# A helical minibinder against CheD

The binder covered a stretch of the chemotaxis protein CheD, from Haloarculaceae, made up mostly of strands and loops. This surface offered a mixture of exposed backbone, hydrophobic side chains and charged groups. The starting design was a 66-residue minibinder with two helices.

Target sequence: MSDDMYTGGATRVTRDRRVVGVANYDVASDGETLVAYGLGACVAVGLYDEQNGIGALAHTMLPEEPADATAAPGKYADATLRAMLQEIVEAGGAYGSLEGWLVGGADIFPVEHFDLPQGVGERTASVVRDELAALDIPVVAEQIGGSEGRTVEFDTATGDRYIRRANSNKAVIFGDDNPNQNPRE

Starting binder sequence: RRLRRLTDEEIDEEVEEIYEESDRKVERGLDAHPGMPESEKEAIRLMSEHEQKQQEESMKEIEKQR

Modelled complex:
Amino acid sequence: MSDDMYTGGATRVTRDRRVVGVANYDVASDGETLVAYGLGACVAVGLYDEQNGIGALAHTMLPEEPADATAAPGKYADATLRAMLQEIVEAGGAYGSLEGWLVGGADIFPVEHFDLPQGVGERTASVVRDELAALDIPVVAEQIGGSEGRTVEFDTATGDRYIRRANSNKAVIFGDDNPNQNPRE
Amino acid sequence: RRLRRLTDEEIDEEVEEIYEESDRKVERGLDAHPGMPESEKEAIRLMSEHEQKQQEESMKEIEKQR
């Protein structure tokens, strides 16, 4: 009976990783890991409904959609938040359970001589903070600014968040108020 | 639990799909702003190209090590 060798081969360890590309977002409801690689000036925005196990991650580029735009979710932070929230609710989530976090916005691509203002990452973060505050969604963690690229991995099964900096092979746990005393590895 | 590591072929295919989708969204967004100066549109394209290159480099580096 125990010799069946059915003790959990490949099917037991299979896990889904989904990459959230520039100007895109994704919503996970089955414990998938969402990853945003190489955040430079872009800002990753995460939302997590721990009670229902639903997470979302956006790889946003710009702070606010101009008034003359049609909806273009994924690129502008304000439009992306609206789309993510709608999809979270459609997946069975609830606004009252959501927490948010932000990572990225480094100063590594100055475009001032092309009429794109400097500080786009910090401005994007400000828009996200204001929008989440208007919805009573608390921001529980931020790592914005600096001069290094980052990759964030968001395990939606547990709510754990890991950051890898451009010069590091180690994923460091990105926590609320417990700064990185127990790095992953 | 440990997620399955992507092969080089899987990484390359996923990167291509992600880049194509991101590029379409950036271009759709620029087309939706007829009043934006062309110099500003070009700056946004350059930002997107830089971010996607950094995304690709980071993805290849990290996924090869997992």
């Amino acid at each position: 009976m125990s010799d069946d060798m059915y003790t959990g081969g490949a099917t037991r360890v299979t896990r889904d990783r989904r990459v959230v590309g520039v100007a895109n977002y994704d919503v996970a409801s089955d414990g998938e890991t969402l990853v945003a690689y190489g955040l430079g000036a872009c800002v990753a925005v995460g939302l997590y409904d721990e009670q229902n196990g639903i997470g979302a991650l956006a790889h946003t580029m710009l702070p606010e959609e101009p008034a003359d735009a049609t909806a273009a979710p994924g690129k502008y932070a304000d439009a992306t938040l609206r789309a993510m929230l709608q999809e979270i609710v459609e997946a069975g989530g609830a606004y009252g359970s959501l927490e948010g976090w932000l990572v990225g916005g480094a100063d590594i691509f100055p475009v001032e001589h092309f009429d794109l203002p400097q500080g786009v990452g910090e401005r994007t973060a400000s828009v996200v903070r204001d929008e989440l505050a208007a919805l009573d969604i608390p921001v529980v963690a931020e790592q914005i600014g600096g001069s290094e690229g980052r990759t964030v991995e968001f395990d939606t099964a547990t709510g754990d968040r890991y950051i890898r900096r451009a010069n590091s092979n180690k994923a460091v746990i990105f926590g609320d108020d417990n700064p990185n005393q127990n790095p992953r590895e | 639990r440990r997620l399955r590591r992507l092969t080089d072929e899987e990484i390359d295919e996923e990167v291509e799909e992600i880049y194509e989708e991101s590029d379409r969204k950036v271009e759709r967004g620029l087309d939706a702003h007829p009043g934006m100066p062309e110099s500003e549109k070009e700056a946004i394209r350059l930002m997107s190209e830089h971010e996607q290159k950094q995304q690709e480099e980071s993805m290849k580096e990290i996924e090869k090590q997992r």

All structures and changes in binding described here were computed, and none was measured. Each variant was made from, and compared with, the best design up to that point, called the template. Mutations always refer to the binder.

## 1. M59R

Predicted binding was essentially unchanged by M59R, in helix 2. The arginine lay against target Y37, as the methionine had, but the binder shifted. Binder S22 and Q55 gained hydrogen bonds to target N24 and H59, respectively. Meanwhile binder I18 left target V19, and binder E63 lost its salt bridge to target R17 and its packing against target Y37. These changes may have cancelled out, and the mutation was not kept.

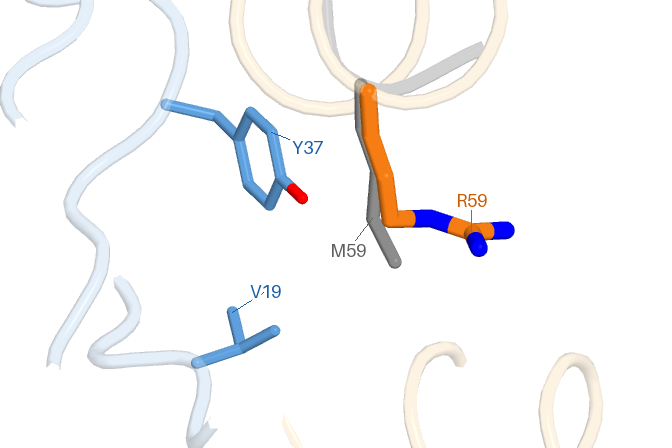
M59R beside target V19 and Y37, with the old side chain in gray, the new one in orange and target residues in blue. Each close-up shows one of several predicted models, with close polar atoms joined by dashes; some don't hold up in repeat predictions, and the text doesn't count them.

## 2. A32M/L46Y

The pair A32M/L46Y left predicted affinity about where it was. In helix 1, binder A32 had only grazed the target loop from D68 to T70, whereas methionine rested on T70. In helix 2, tyrosine exchanged the leucine's contact with target F114 for contacts with target F109 and P110. The larger side chains brought no net benefit, and neither was retained.

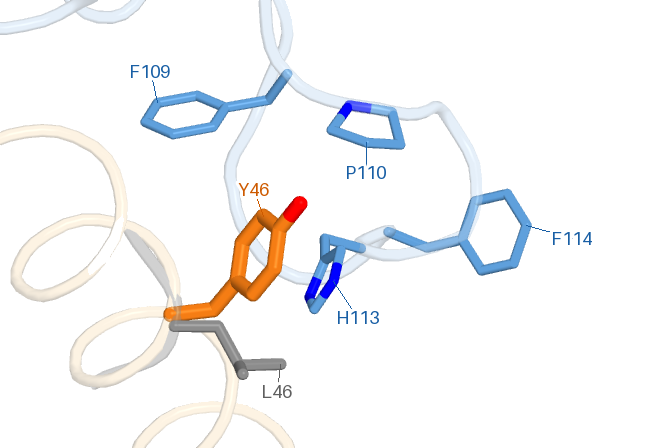
L46Y with target F109, P110, H113 and F114.

## 3. A43N/S58Y

A43N/S58Y, both in helix 2, was disfavored by the calculation and dropped. Binder A43 had sat against target F114 and L116, and binder S58 against target Y37. The variant could not be placed reliably, so its contacts were unknown. A polar amide may have suited the hydrophobic patch poorly, or the new ring may have crowded target Y37.

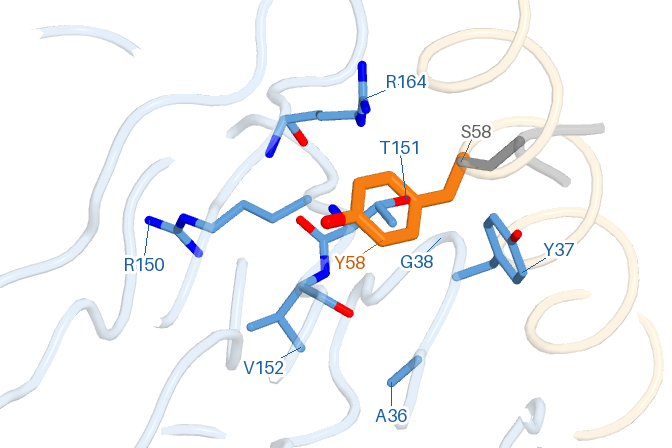
S58Y laid onto the template's pose, with target A36, Y37, G38, R150, T151, V152 and R164.

## 4. E61Q

E61Q made no appreciable difference to predicted binding. Both glutamate and glutamine at this helix 2 position only brushed target N169, which may explain why removing the charge mattered little. Elsewhere, binder E21 came against target N24, and binder S39 lost its hydrogen bond to target D115. The template stayed the same.

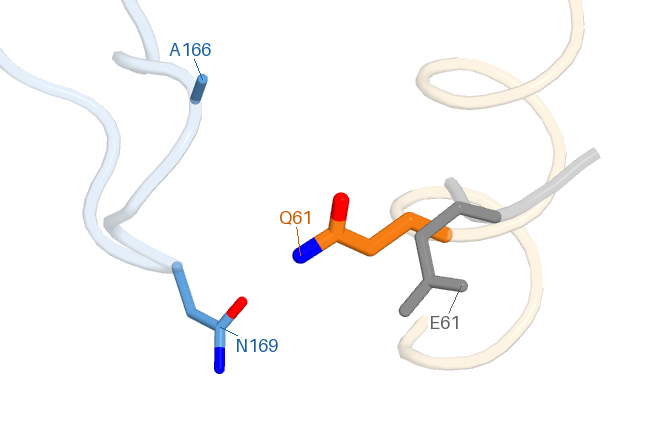
E61Q near target A166 and N169.

## 5. E51D

With E51D, predicted affinity was lower. From the middle of helix 2, binder E51 had nestled against target G40, A41 and C42 and hydrogen-bonded to their backbone. Successive backbone amides can cradle a carboxylate, provided it arrives at the proper distance. No dependable model of the variant complex emerged, but aspartate, with the same charge and one methylene fewer, probably fell short. Glutamate was retained.

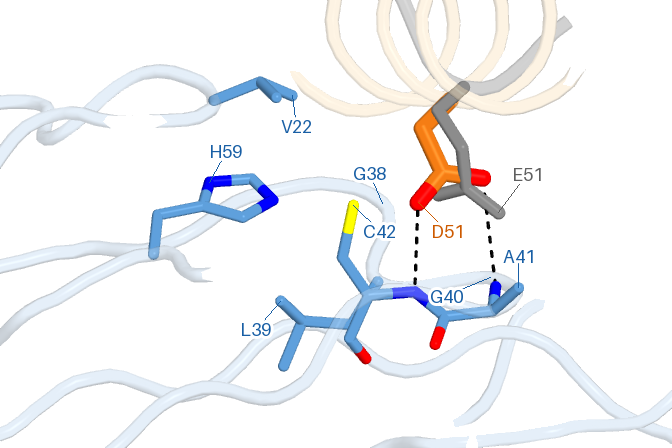
E51D with target V22, H59 and the loop from G38 to C42.

## 6. L3R/Q55F

Predicted binding was reduced for L3R/Q55F, which was discarded. Binder L3, in the N-terminal loop, had made no persistent contact. Binder Q55, in helix 2, had hydrogen-bonded to the backbone of target V22 and leaned on target Y37. Phenylalanine cannot make that hydrogen bond and was the likelier cause, although the variant's placement was uncertain and L3R was never tested alone.

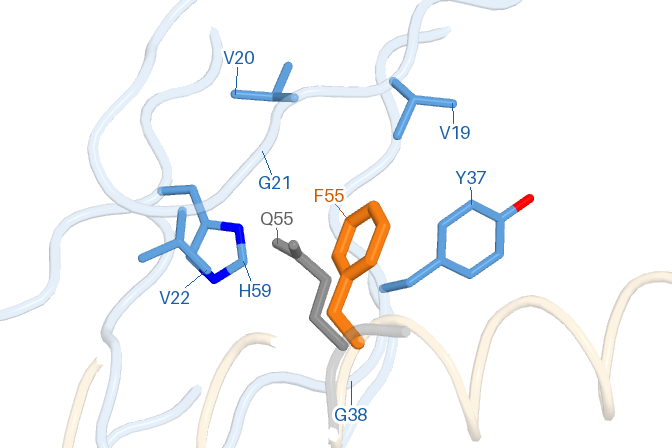
Q55F among target V19 to V22, Y37, G38 and H59.

## 7. E21W

The calculation was about neutral toward E21W, in helix 1. Glutamate had scarcely reached target N24, while tryptophan both lay against it and hydrogen-bonded to it. These added contacts did not explain the lack of a gain, and the starting design remained the template.

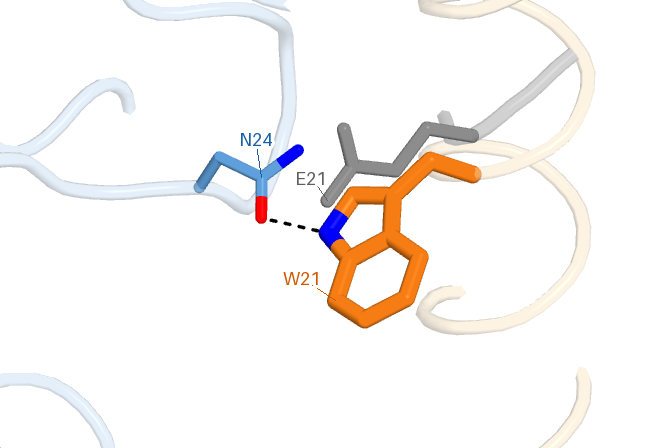
E21W next to target N24.

## 8. M47Y

Predicted affinity was much higher with M47Y, in helix 2. Methionine had touched target A41, M61 and F109. Tyrosine kept those contacts, extended to target C42, L62, L116 and V120, and hydrogen-bonded to the backbone of target M61. The ring apparently filled this hydrophobic pocket more completely while its hydroxyl found a polar partner, outweighing the lost hydrogen bond between binder S39 and target D115. This variant became the template.

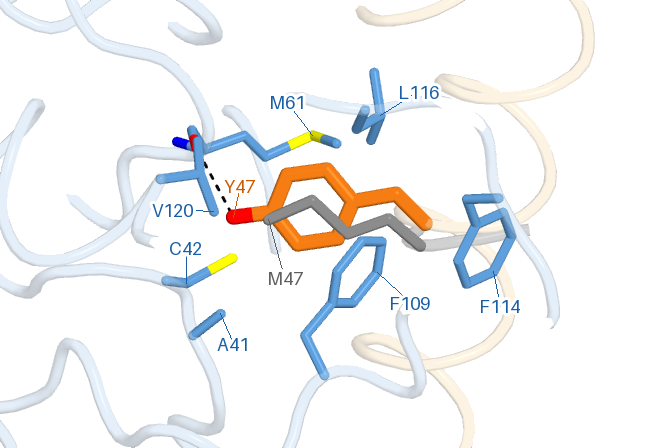
M47Y among target A41, C42, M61, F109, F114, L116 and V120.

## 9. R66E

The modelled interface deteriorated with R66E, at the binder's C-terminus. Arginine had been close to the like charges of target R17 and R164, but had also formed a salt bridge with target E153. Glutamate made no lasting contact with the target, so the reversal seems to have given up one ion pair without gaining another. Binder A43 and E63 also lost their packing against target F114 and Y37, respectively. Arginine was kept.

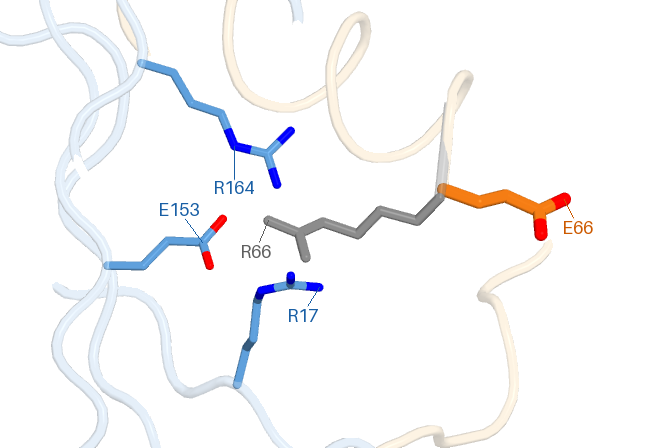
R66E with target R17, E153 and R164.

## 10. S22D/Q55H

S22D/Q55H sharply reduced predicted binding and was not carried forward. Binder S22 in helix 1 and Q55 in helix 2 had both hydrogen-bonded to the backbone of target V22. The variant had no trustworthy bound arrangement. A new charge and a rigid ring may have disrupted this closely fitted polar site, though their effects could not be separated.

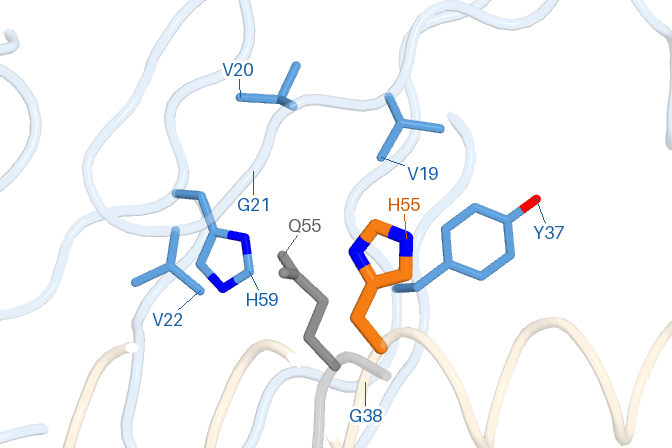
Q55H among target V19 to V22, Y37, G38 and H59.

## 11. A43L/E63K

The calculation strongly disfavored A43L/E63K, near opposite ends of helix 2. Binder A43 had fitted against target F114 and L116, while binder E63 had formed a salt bridge with target R17 and a hydrogen bond with target Y37. How the variant would sit was unclear. Lysine may have been repelled by the target arginine, and leucine, like asparagine earlier, may have been too large for binder position 43. Neither was kept.

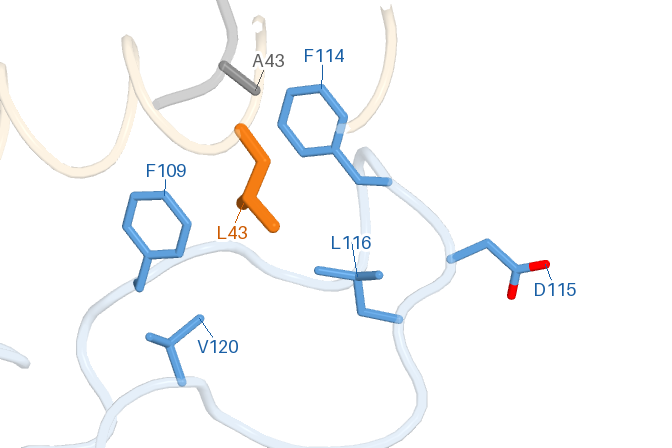
A43L with target F109, F114, D115, L116 and V120.

## 12. L46A

After L46A, predicted binding was about the same. Alanine still reached target F114, suggesting that the full leucine side chain was dispensable. Binder K25 gained a contact with target A23, and binder Q54 a hydrogen bond to the backbone of target G38. The template continued to carry M47Y alone.

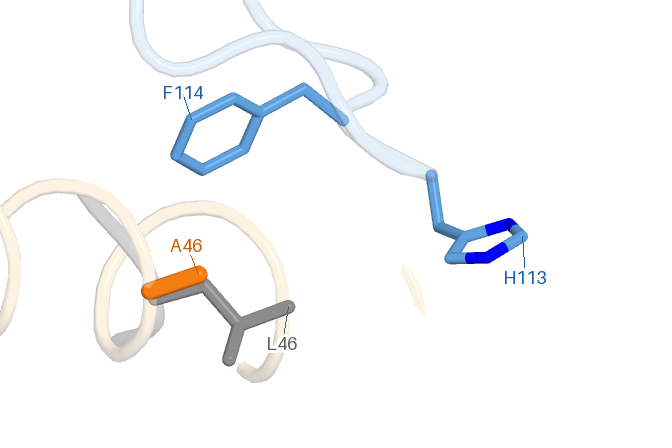
L46A beside target H113 and F114.

## 13. L46V/E61K

L46V/E61K improved predicted binding. Valine preserved the leucine's contact with target F114. Lysine hydrogen-bonded to the backbone of target A166, whereas the template's glutamate had no stable partner. Binder S58 also gained a hydrogen bond to the backbone of target G38, while binder Y47 lost contact with target C42. The lysine's long reach and ability to donate a hydrogen bond offered a plausible explanation, but neither mutation was tested alone. Both entered the template.

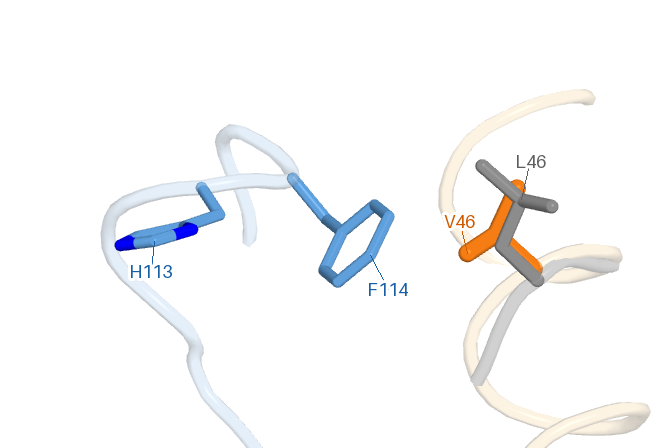
L46V beside target H113 and F114.

## 14. S48A/M59I

The modelled interface improved with S48A/M59I, both in helix 2. Each position kept its partner: alanine lay against target M61 and isoleucine against target Y37. Farther away, binder L3 settled onto target R17, T33 and E153, and binder K25 lost its packing against target N24. Alanine favors helices and suits a nonpolar neighbor, which may have helped, but the local contacts did not explain the gain or assign it to either mutation. The pair was carried forward.

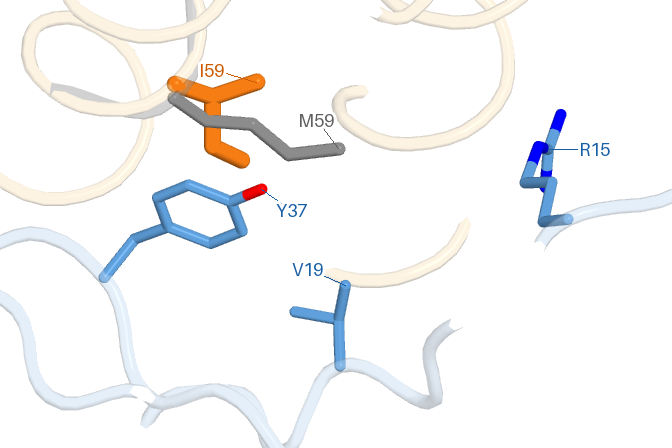
M59I with target R15, V19 and Y37.

## 15. E40A

E40A, early in helix 2, gave lower predicted affinity. Binder E40 had rested against target D115 and hydrogen-bonded to it through its own backbone, whereas alanine made no consistent contact. The glutamate side chain may therefore have helped position this end of the helix. Binder L3 and R4 also lost contacts, and gains at binder E21, Q54 and R66 apparently did not compensate. The template was left as it was.

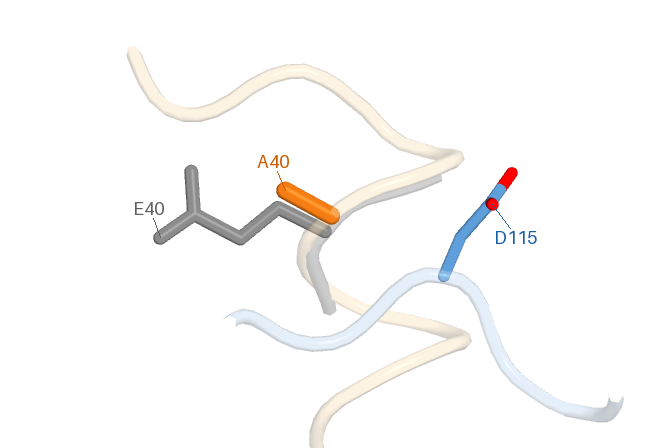
E40A next to target D115.

## The resulting design

The best design was variant 14, carrying L46V/M47Y/S48A/M59I/E61K. Its predicted affinity was much higher than that of the starting design, and its interface was modelled with confidence.

Final binder sequence: RRLRRLTDEEIDEEVEEIYEESDRKVERGLDAHPGMPESEKEAIRVYAEHEQKQQEESIKKIEKQR

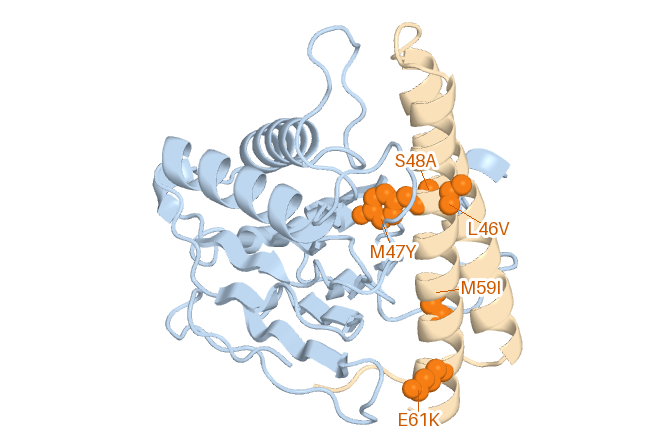
The whole final complex, with the target in pale blue, the binder in pale orange and side chains that differ from the start as orange spheres.

## What CheD wanted from a binder

The predictions favored a helix 2 that combined hydrophobic filling with hydrogen bonds to the target backbone. The clearest preference was for tyrosine at binder position 47, in the pocket lined by target M61, F109, L116 and V120. Binder position 51 needed the reach of glutamate to meet the target loop from G40 to C42. Binder S22 and Q55 supplied neutral polar groups to the backbone of target V22.

Around this core, the favored design paired binder E63 with target R17, binder R66 with target E153, and binder E40 with target D115. Nonpolar V46, A48 and I59 and the hydrogen-bond donor K61 also suited the binder, although they were favored only as parts of double mutations.

The predictions argued against shortening binder E51, reversing the charge of R66 or trimming E40 to alanine. Less directly, double mutations cautioned against larger residues at binder positions 43 and 58, rings at 55, an acid at 22 and a base at 63. Extra bulk at binder positions 21, 32 and 46 made new contacts without raising predicted affinity.